# A minibinder on the strands and loops of a PTS EIIA domain

The binder covers a patch of β-strands and adjoining loops on a PTS EIIA type-1 domain-containing protein from Lactiplantibacillus. Threonines and glycines make up much of this surface, alongside valines, a methionine, a tyrosine, an arginine and a glutamate. The binder is a helical miniprotein of 79 residues.

Target sequence: MTQTMTKLTIVAPIAGLVQPTTSGVAGFTISPAEGNAVAPVTGTVTEVDAEALRIVIMTREGVQVTVALSQSQLQLGCQPCEALVRVGNYVKAGQVLVAIDLMTLQQLKKPIQVLTTIASMPDNLEMIKTNQDVKVDTPIARLY

Starting binder sequence: SLYEEFRKKYPKKVEKAIRDGVDIIKQHKENGIDDDYIPMSLYAIILNFVLKYVKDREEAEEIAREILKKVLEQYKKEN

Predicted structure:
């Protein structure tokens, strides 16, 4: 039997245009269209870097999933984003992680993407959606 | 032991790490989270903390495992 079981579903952390990573790292990027950034998976926050707005979530399956901005707030020259979670918090997929002042970002005319990456060499990553606009919390990828 | 050397060098940081770890266990259990998951996520958090001070990964992992043990023991004492 060659049945494939879904191990983990990874949802869009923000509404916008989904694109592949440019580096070949497992994951995807979203050019944000609206809203704040949410948890793409359910798990425990194991790392928060306020400068990069890099948040790492460990899932029940032992997978580490990272949500980060493509540019740090230092590179942007302002503080349009605020992490709303701390290390040790348990979060559910769809729960807000980062408040984003998208209006300010758009006025800066600096392109920014929200990166979702999966650590631990996930050879089993299947992309469900790519190169299209999605709503927040839409399934984008799965590990099997 | 590497843990004892680390604890002597950073006693207040180790005390805080243990207290934080106990609080994390309590919060997860209040949310109905399974016992098997908590040690894995807590180890990752502790290891990230130790790696700020100990550059050799194998040494940091040994220290983190001992801190995790202390967290679990302290939680058991309180609950």
């Amino acid at each position: 039997m060659t049945q494939t079981m879904t191990k983990l579903t990874i949802v869009a952390p923000i509404a916008g245009l989904v694109q592949p990573t440019t580096s070949g790292v497992a994951g995807f990027t979203i050019s944000p269209a609206e809203g704040n950034a949410v948890a793409p998976v359910t798990g425990t926050v194991t790392e928060v870097d306020a400068e990069a707005l890099r948040i790492v979530i460990m899932t029940r399956e032992g997978v580490q999933v990272t949500v980060a901005l493509s540019q740090s707030q230092l590179q942007l020259g302002c503080q349009p984003c605020e992490a709303l979670v701390r290390v040790g918090n348990y979060v559910k997929a769809g729960q807000v992680l980062v408040a984003i002042d998208l209006m300010t970002l758009q006025q800066l005319k600096k392109p920014i993407q929200v990166l979702t990456t999966i650590a631990s060499m996930p050879d089993n990553l299947e992309m469900i959606k790519t190169n299209q606009d999605v709503k927040v919390d839409t399934p984008i990828a799965r590990l099997y | 032991s590497l843990y004892e050397e680390f604890r002597k060098k950073y006693p207040k940081k180790v005390e805080k790490a243990i207290r934080d770890g106990v609080d994390i266990i309590k919060q997860h259990k209040e949310n109905g989270i399974d016992d098997d998951y908590i040690p894995m996520s807590l180890y990752a958090i502790i290891l990230n903390f130790v790696l700020k001070y100990v550059k050799d990964r194998e040494e940091a992992e040994e220290i983190a495992r001992e801190i995790l043990k202390k967290v679990l023991e302290q939680y058991k004492k309180e609950n």

Every structure here is predicted, and every effect is computed from the modelled interface rather than measured. Each step edits the binder and is compared with the parent sequence, the best design up to that point.

## Helix 3 and its neighbours over the target strands

Step 1, I33V+A44V+N48D, is predicted to bind more weakly. Binder V33 still touches target Y90, and binder V44 reaches target M58 as well as T46. Binder N48, however, trades its hydrogen bond to the target T46 backbone for a negative charge near target E47. Repulsion or a poorer fit of either valine could be responsible.

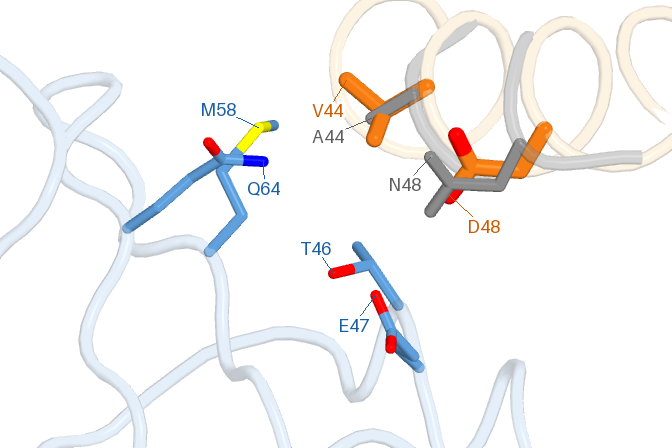
A44V and N48D near target T46, E47 and M58, with old side chains in gray, new ones in orange and target residues in blue. In every panel, a dashed line is a polar contact in that particular model; a bond that most other predictions lack is treated as absent in the text.

Step 2, I24T+Y37E+N48A, is far less likely to bind, by the model. In the parent sequence, I24 rests against target G88, Y37 hydrogen-bonds to target T44 and M58, and N48 bonds to the target T46 backbone. The variant cannot be placed reliably, so the loss cannot be traced to a particular contact.

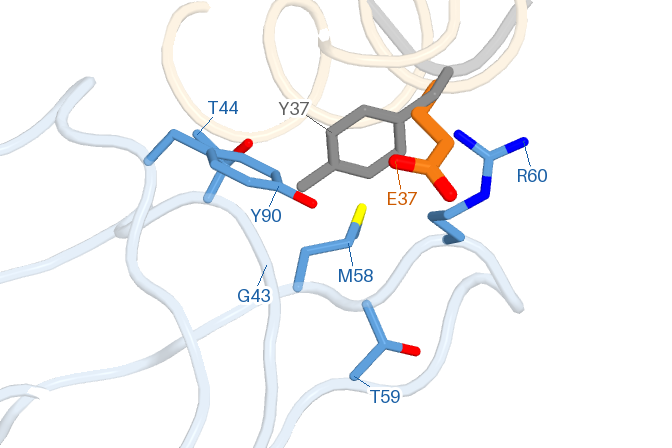
Y37E, overlaid on the parent's pose, with target T44, M58, R60 and Y90.

Step 3, Y37M, is predicted to bind more tightly. The tyrosine on helix 3 hydrogen-bonds to the target T44 side chain and the T44 and M58 backbones, and lies against target T44, T59, R60 and Y90. Methionine keeps only the R60 contact, while binder D35 gains a salt bridge to that arginine. Perhaps the flexible side chain lets the helix settle more comfortably. M37 is carried forward.

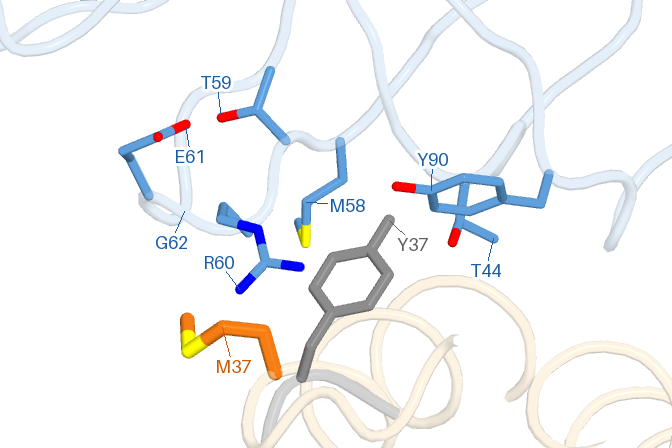
Y37M among target T44, M58, T59, R60 and Y90.

## Helix 2, the loop and helix 3 around target T44 and Y90

Step 4, H28F+I33M+A44Y, is expected to hurt badly. Phenylalanine cannot make the hydrogen bond from binder H28 to target T44, methionine reshapes the loop residue facing target Y90, and tyrosine adds bulk where alanine meets target T46. Crowding is plausible, but there is no dependable pose to confirm it.

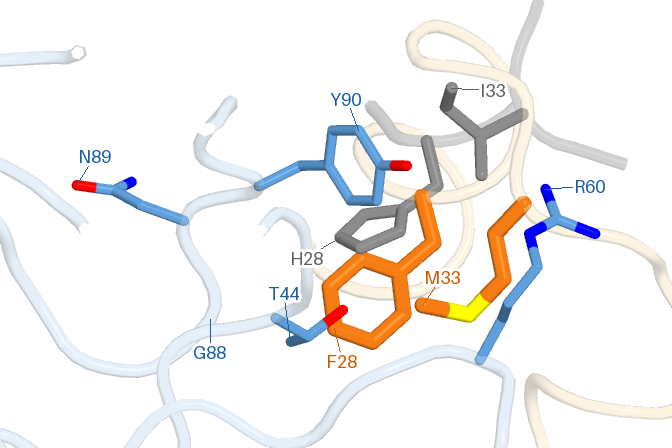
H28F and I33M, overlaid on the parent's pose, with target T44, R60 and Y90.

Step 5, I33L, is predicted to be deleterious. Both side chains lean on target Y90, so the contacts do not explain the difference. The particular shape of isoleucine may suit the ring or the binder's loop better.

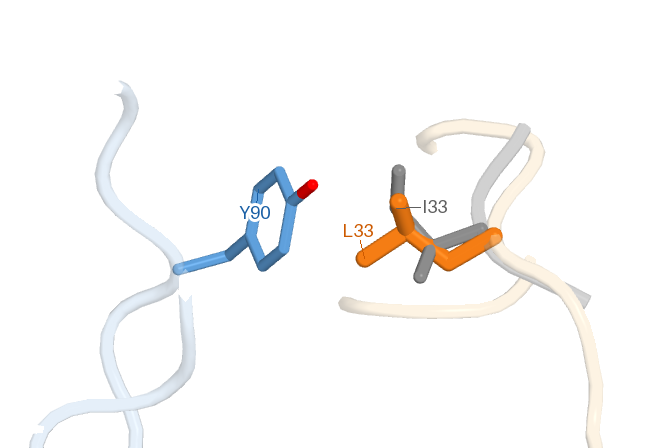
I33L beside target Y90.

In step 6, I33L+D35S+S41G is predicted to bind worse. Binder L33 remains against target Y90, but S35 loses the salt bridge to target R60, and G41 only grazes target T44, T46 and M58. Since I33L is unfavorable alone, the cost of the other edits is unclear.

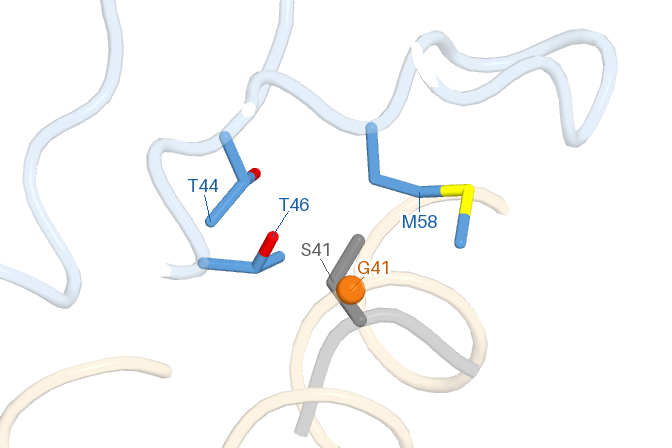
S41G facing target T44, T46 and M58.

In step 7, N31E+M37H+S41A is predicted to bind better. Where binder M37 touches only target R60, H37 lies against target M58, T59 and R60 and hydrogen-bonds to target T44 and the T59 backbone. Binder A41 keeps the packing against target T44, and binder E31 just brushes target Y90. A compact polar ring seems well matched to these hydroxyl and backbone groups, though no edit can be credited separately. All three enter the parent sequence, which no longer shows the bridge from binder D35 to target R60.

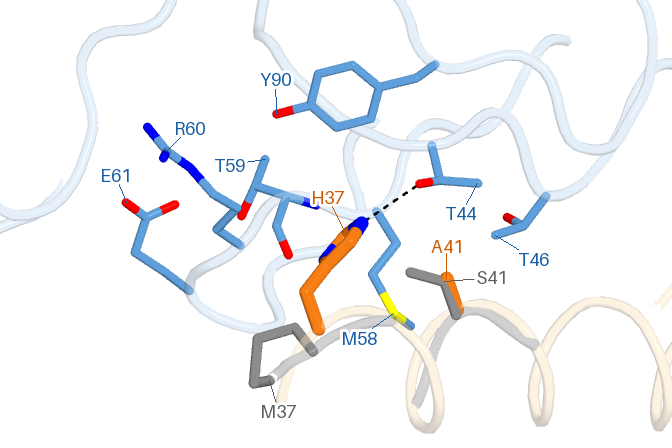
M37H and S41A with target T44, M58, T59 and R60.

Step 8, I24N+H28F+I45E, is predicted to bind much more weakly. Polar groups replace the isoleucines that cover target G88 (binder I24) and target T46 and V87 (binder I45), while F28 cannot hydrogen-bond to target T44. Burying a carboxylate beside a valine is probably costly, although the variant's placement is too uncertain to tell.

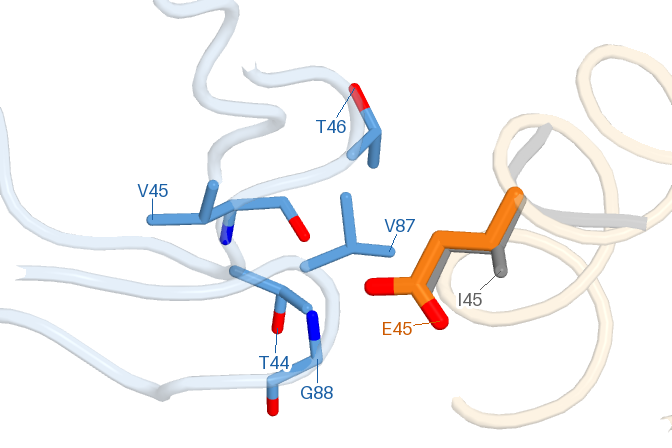
I45E, overlaid on the parent's pose, with target T46, V87 and G88.

## The target's M58 to G62 segment

Step 9, P39I+M40R+D56N, is expected to help. In the parent sequence, M40 touches only target G62. Arginine extends across target M58 and G62 and donates a hydrogen bond to the target R60 backbone, using both its long stem and its polar tip. Binder positions 39 and 56 make no lasting target contact before or after, but removing a proline may steady helix 3, so the gain need not come from arginine alone. All three edits are kept.

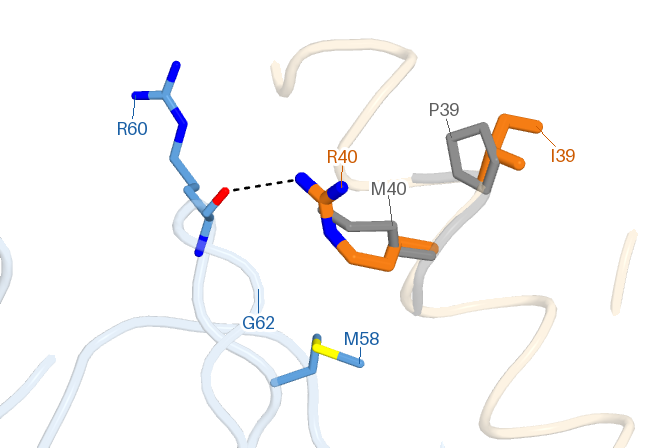
M40R and P39I with target M58, R60 and G62.

Step 10, D34Y+R40Y+A41E, is predicted to be strongly deleterious. Binder Y34 gives up the salt bridge to target R60, and Y40 hardly reaches target M58. Binder E41 hydrogen-bonds to target T44 while binder H28 and H37 lose their bonds to it, suggesting that the larger residue displaces them. New links from binder D35 to target R60 and from binder H28 to the target G88 backbone do not compensate.

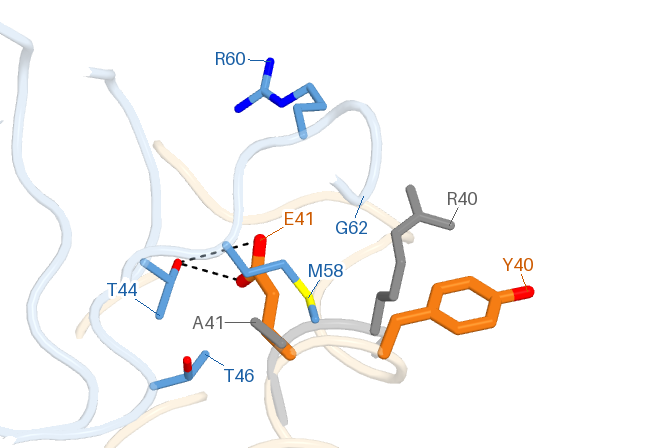
A41E and R40Y near target T44, M58, R60 and G62.

Step 11, H37E, is predicted to be neutral. Glutamate retains only packing against target R60, dropping the hydrogen bonds to target T44 and T59. Attraction to the arginine may offset the loss, or those bonds may be worth little. H37 stays. This tolerance points toward I24T or N48A as the trouble in step 2, though the parent sequence differs.

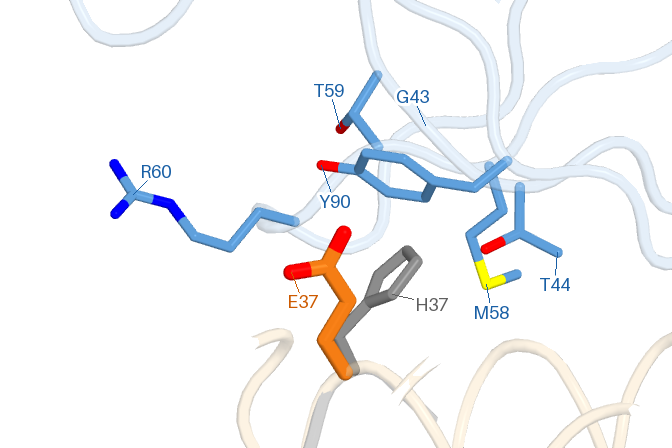
H37E among target T44, M58, T59 and R60.

## Helix 2 and the loop beside target G88 and Y90

With H28Q, step 12 is predicted to bind about as well as the parent sequence. Glutamine preserves the hydrogen bond to target T44 and the contact with target Y90, and adds a bond to the target G88 backbone. Binder H37 meanwhile gains target Y90 but loses its bond to the T59 backbone. The amide appears to be a fair substitute for histidine, but is not adopted.

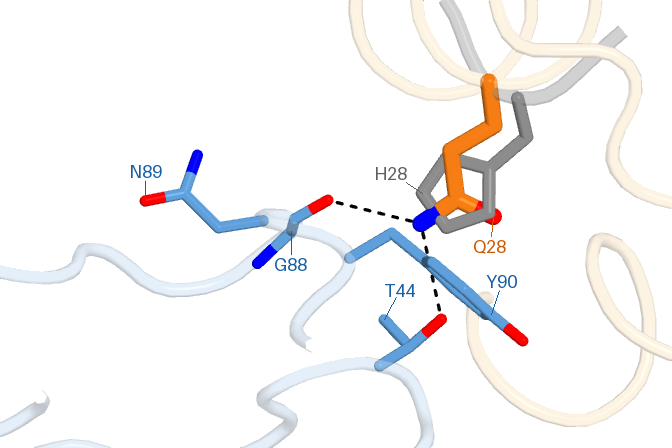
H28Q beside target T44, G88 and Y90.

With H28Q+I33F+A41S, step 13 is predicted to bind far worse. Binder F33 spans target R60 and Y90, while binder Q28 loses touch with Y90 and binder H37 with target T59. Binder S41 meets target T44 as alanine does. Because H28Q is neutral alone, the bulky phenylalanine is a likely culprit, perhaps pushing its neighbours away, but it is not tested separately.

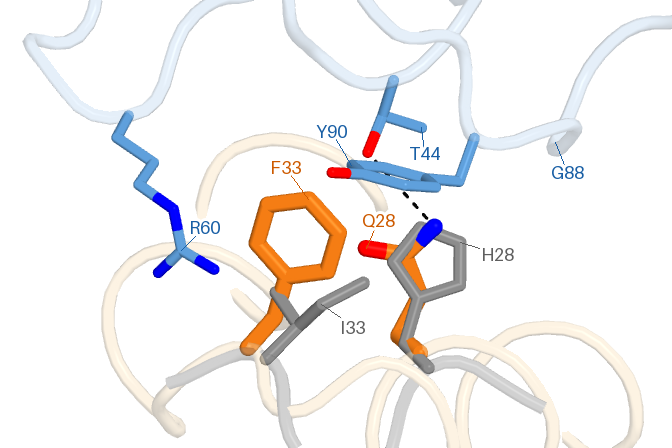
H28Q and I33F with target T44, R60 and Y90.

## The loop and helix 3 around target M58 and R60

Step 14, D34L+R40Y+A41N, is much less likely to bind, by the model. It removes the charge that pairs with target R60, replaces the arginine lying along target M58 and enlarges the residue over target T44. No trustworthy pose emerges. Step 10 alters the same positions with a similar result, suggesting that at least one is sensitive.

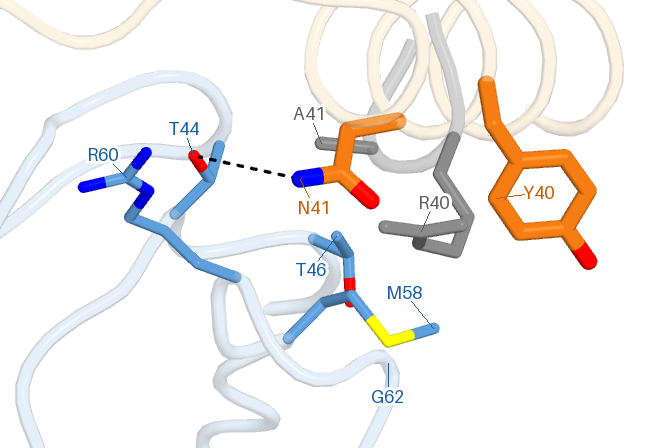
A41N and R40Y, overlaid on the parent's pose, with target T44, M58 and R60.

Step 15, D34N+R40E+A44G, is expected to hurt. Uncharged binder N34 loses the salt bridge to target R60. Binder E40 still lies on target M58 but leaves G62 and cannot donate a hydrogen bond to the R60 backbone. Binder G44 lacks the methyl group that meets target T46. Any of these losses could contribute.

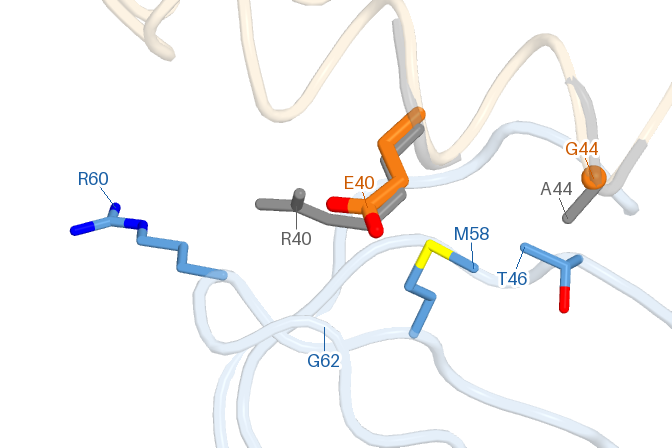
R40E and A44G facing target T46, M58, R60 and G62.

Step 16, H37Y+R40M+Y43F, is predicted to bind more weakly. Binder Y37 recovers its original hydrogen bonds to target T44 and M58. Binder M40 covers target M58, R60 and G62 without arginine's backbone bond, and binder position 43 remains without a stable target contact. The result agrees with step 3 in suggesting that tyrosine fits less well than its bonds imply, although the other edits may share the cost.

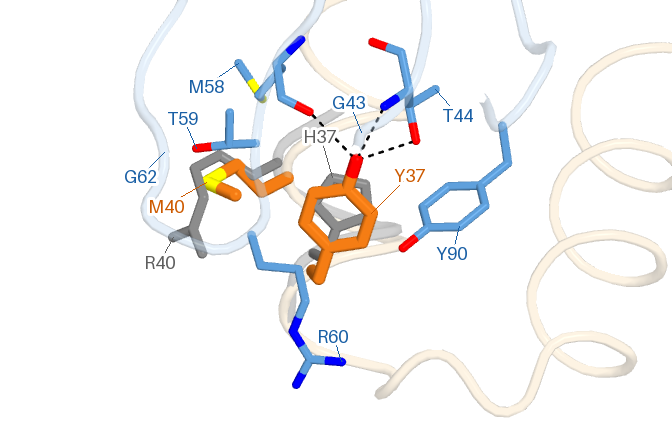
H37Y and R40M with target T44, M58, R60, G62 and Y90.

## Helix 3 beside target T46, E47 and V87

In step 17, N48D is expected to make little difference. Aspartate loses the hydrogen bond to the target T46 backbone and rests against target E47 despite their like charges. Solvent may soften the repulsion. N48 stays, and the valines become the likelier cause of the loss in step 1, allowing for the different parent sequence.

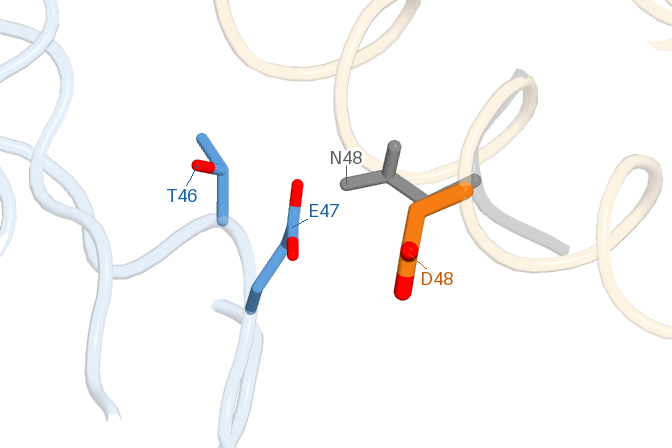
N48D next to target T46 and E47.

In step 18, I45P is predicted to bind much worse. Proline still touches target T46 and V87, but binder R40 loses its packing against target M58 and G62, and binder N48 its bond to the target T46 backbone. Lacking a backbone NH, proline probably distorts helix 3 and shifts residues on both sides.

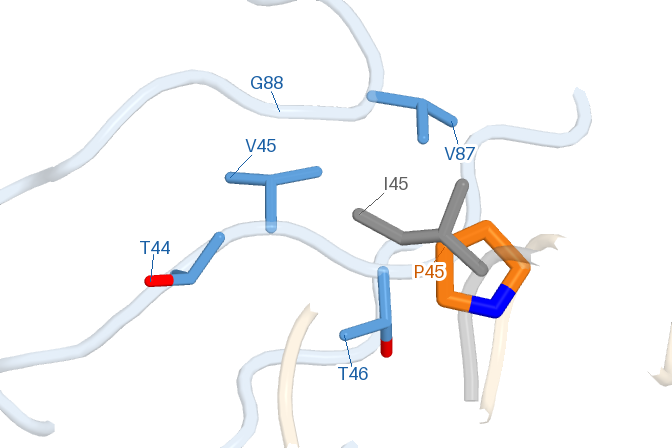
I45P against target T46 and V87.

## The whole interface

The best design is the one from step 9, which differs from the start by N31E+Y37H+P39I+M40R+S41A+D56N. It is predicted to bind far better than the starting design, and its interface is modelled with confidence.

Final binder sequence: SLYEEFRKKYPKKVEKAIRDGVDIIKQHKEEGIDDDHIIRALYAIILNFVLKYVKNREEAEEIAREILKKVLEQYKKEN

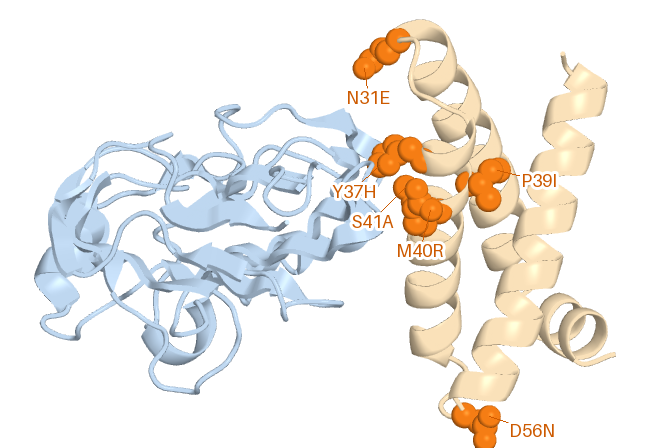
The final complex, with the target in pale blue, the binder in pale orange and side chains that differ from the start as orange spheres.

The predictions favor an unbroken helix 3 with small residues, A41 and A44, over target T44 and T46. Nonpolar packing comes from binder I24 on target G88, I45 on target T46 and V87, and I33 on target Y90, where even leucine does worse. Binder position 28 suits a hydrogen-bonding histidine or glutamine directed at target T44.

Around target R60, the favored design has aspartate at binder position 34 for the salt bridge and arginine at 40 to reach the backbone, though these preferences, like those at 24, 41 and 44, rest on combined edits. Binder position 37 accepts histidine or glutamate and prefers methionine to tyrosine, while 48 accepts asparagine or aspartate.

The predictions argue against proline at binder position 45 and, less directly, against aromatic residues at 28, 33, 40 and 44, larger side chains at 41, polar ones at 24 and 45, and loss of the charge at 34.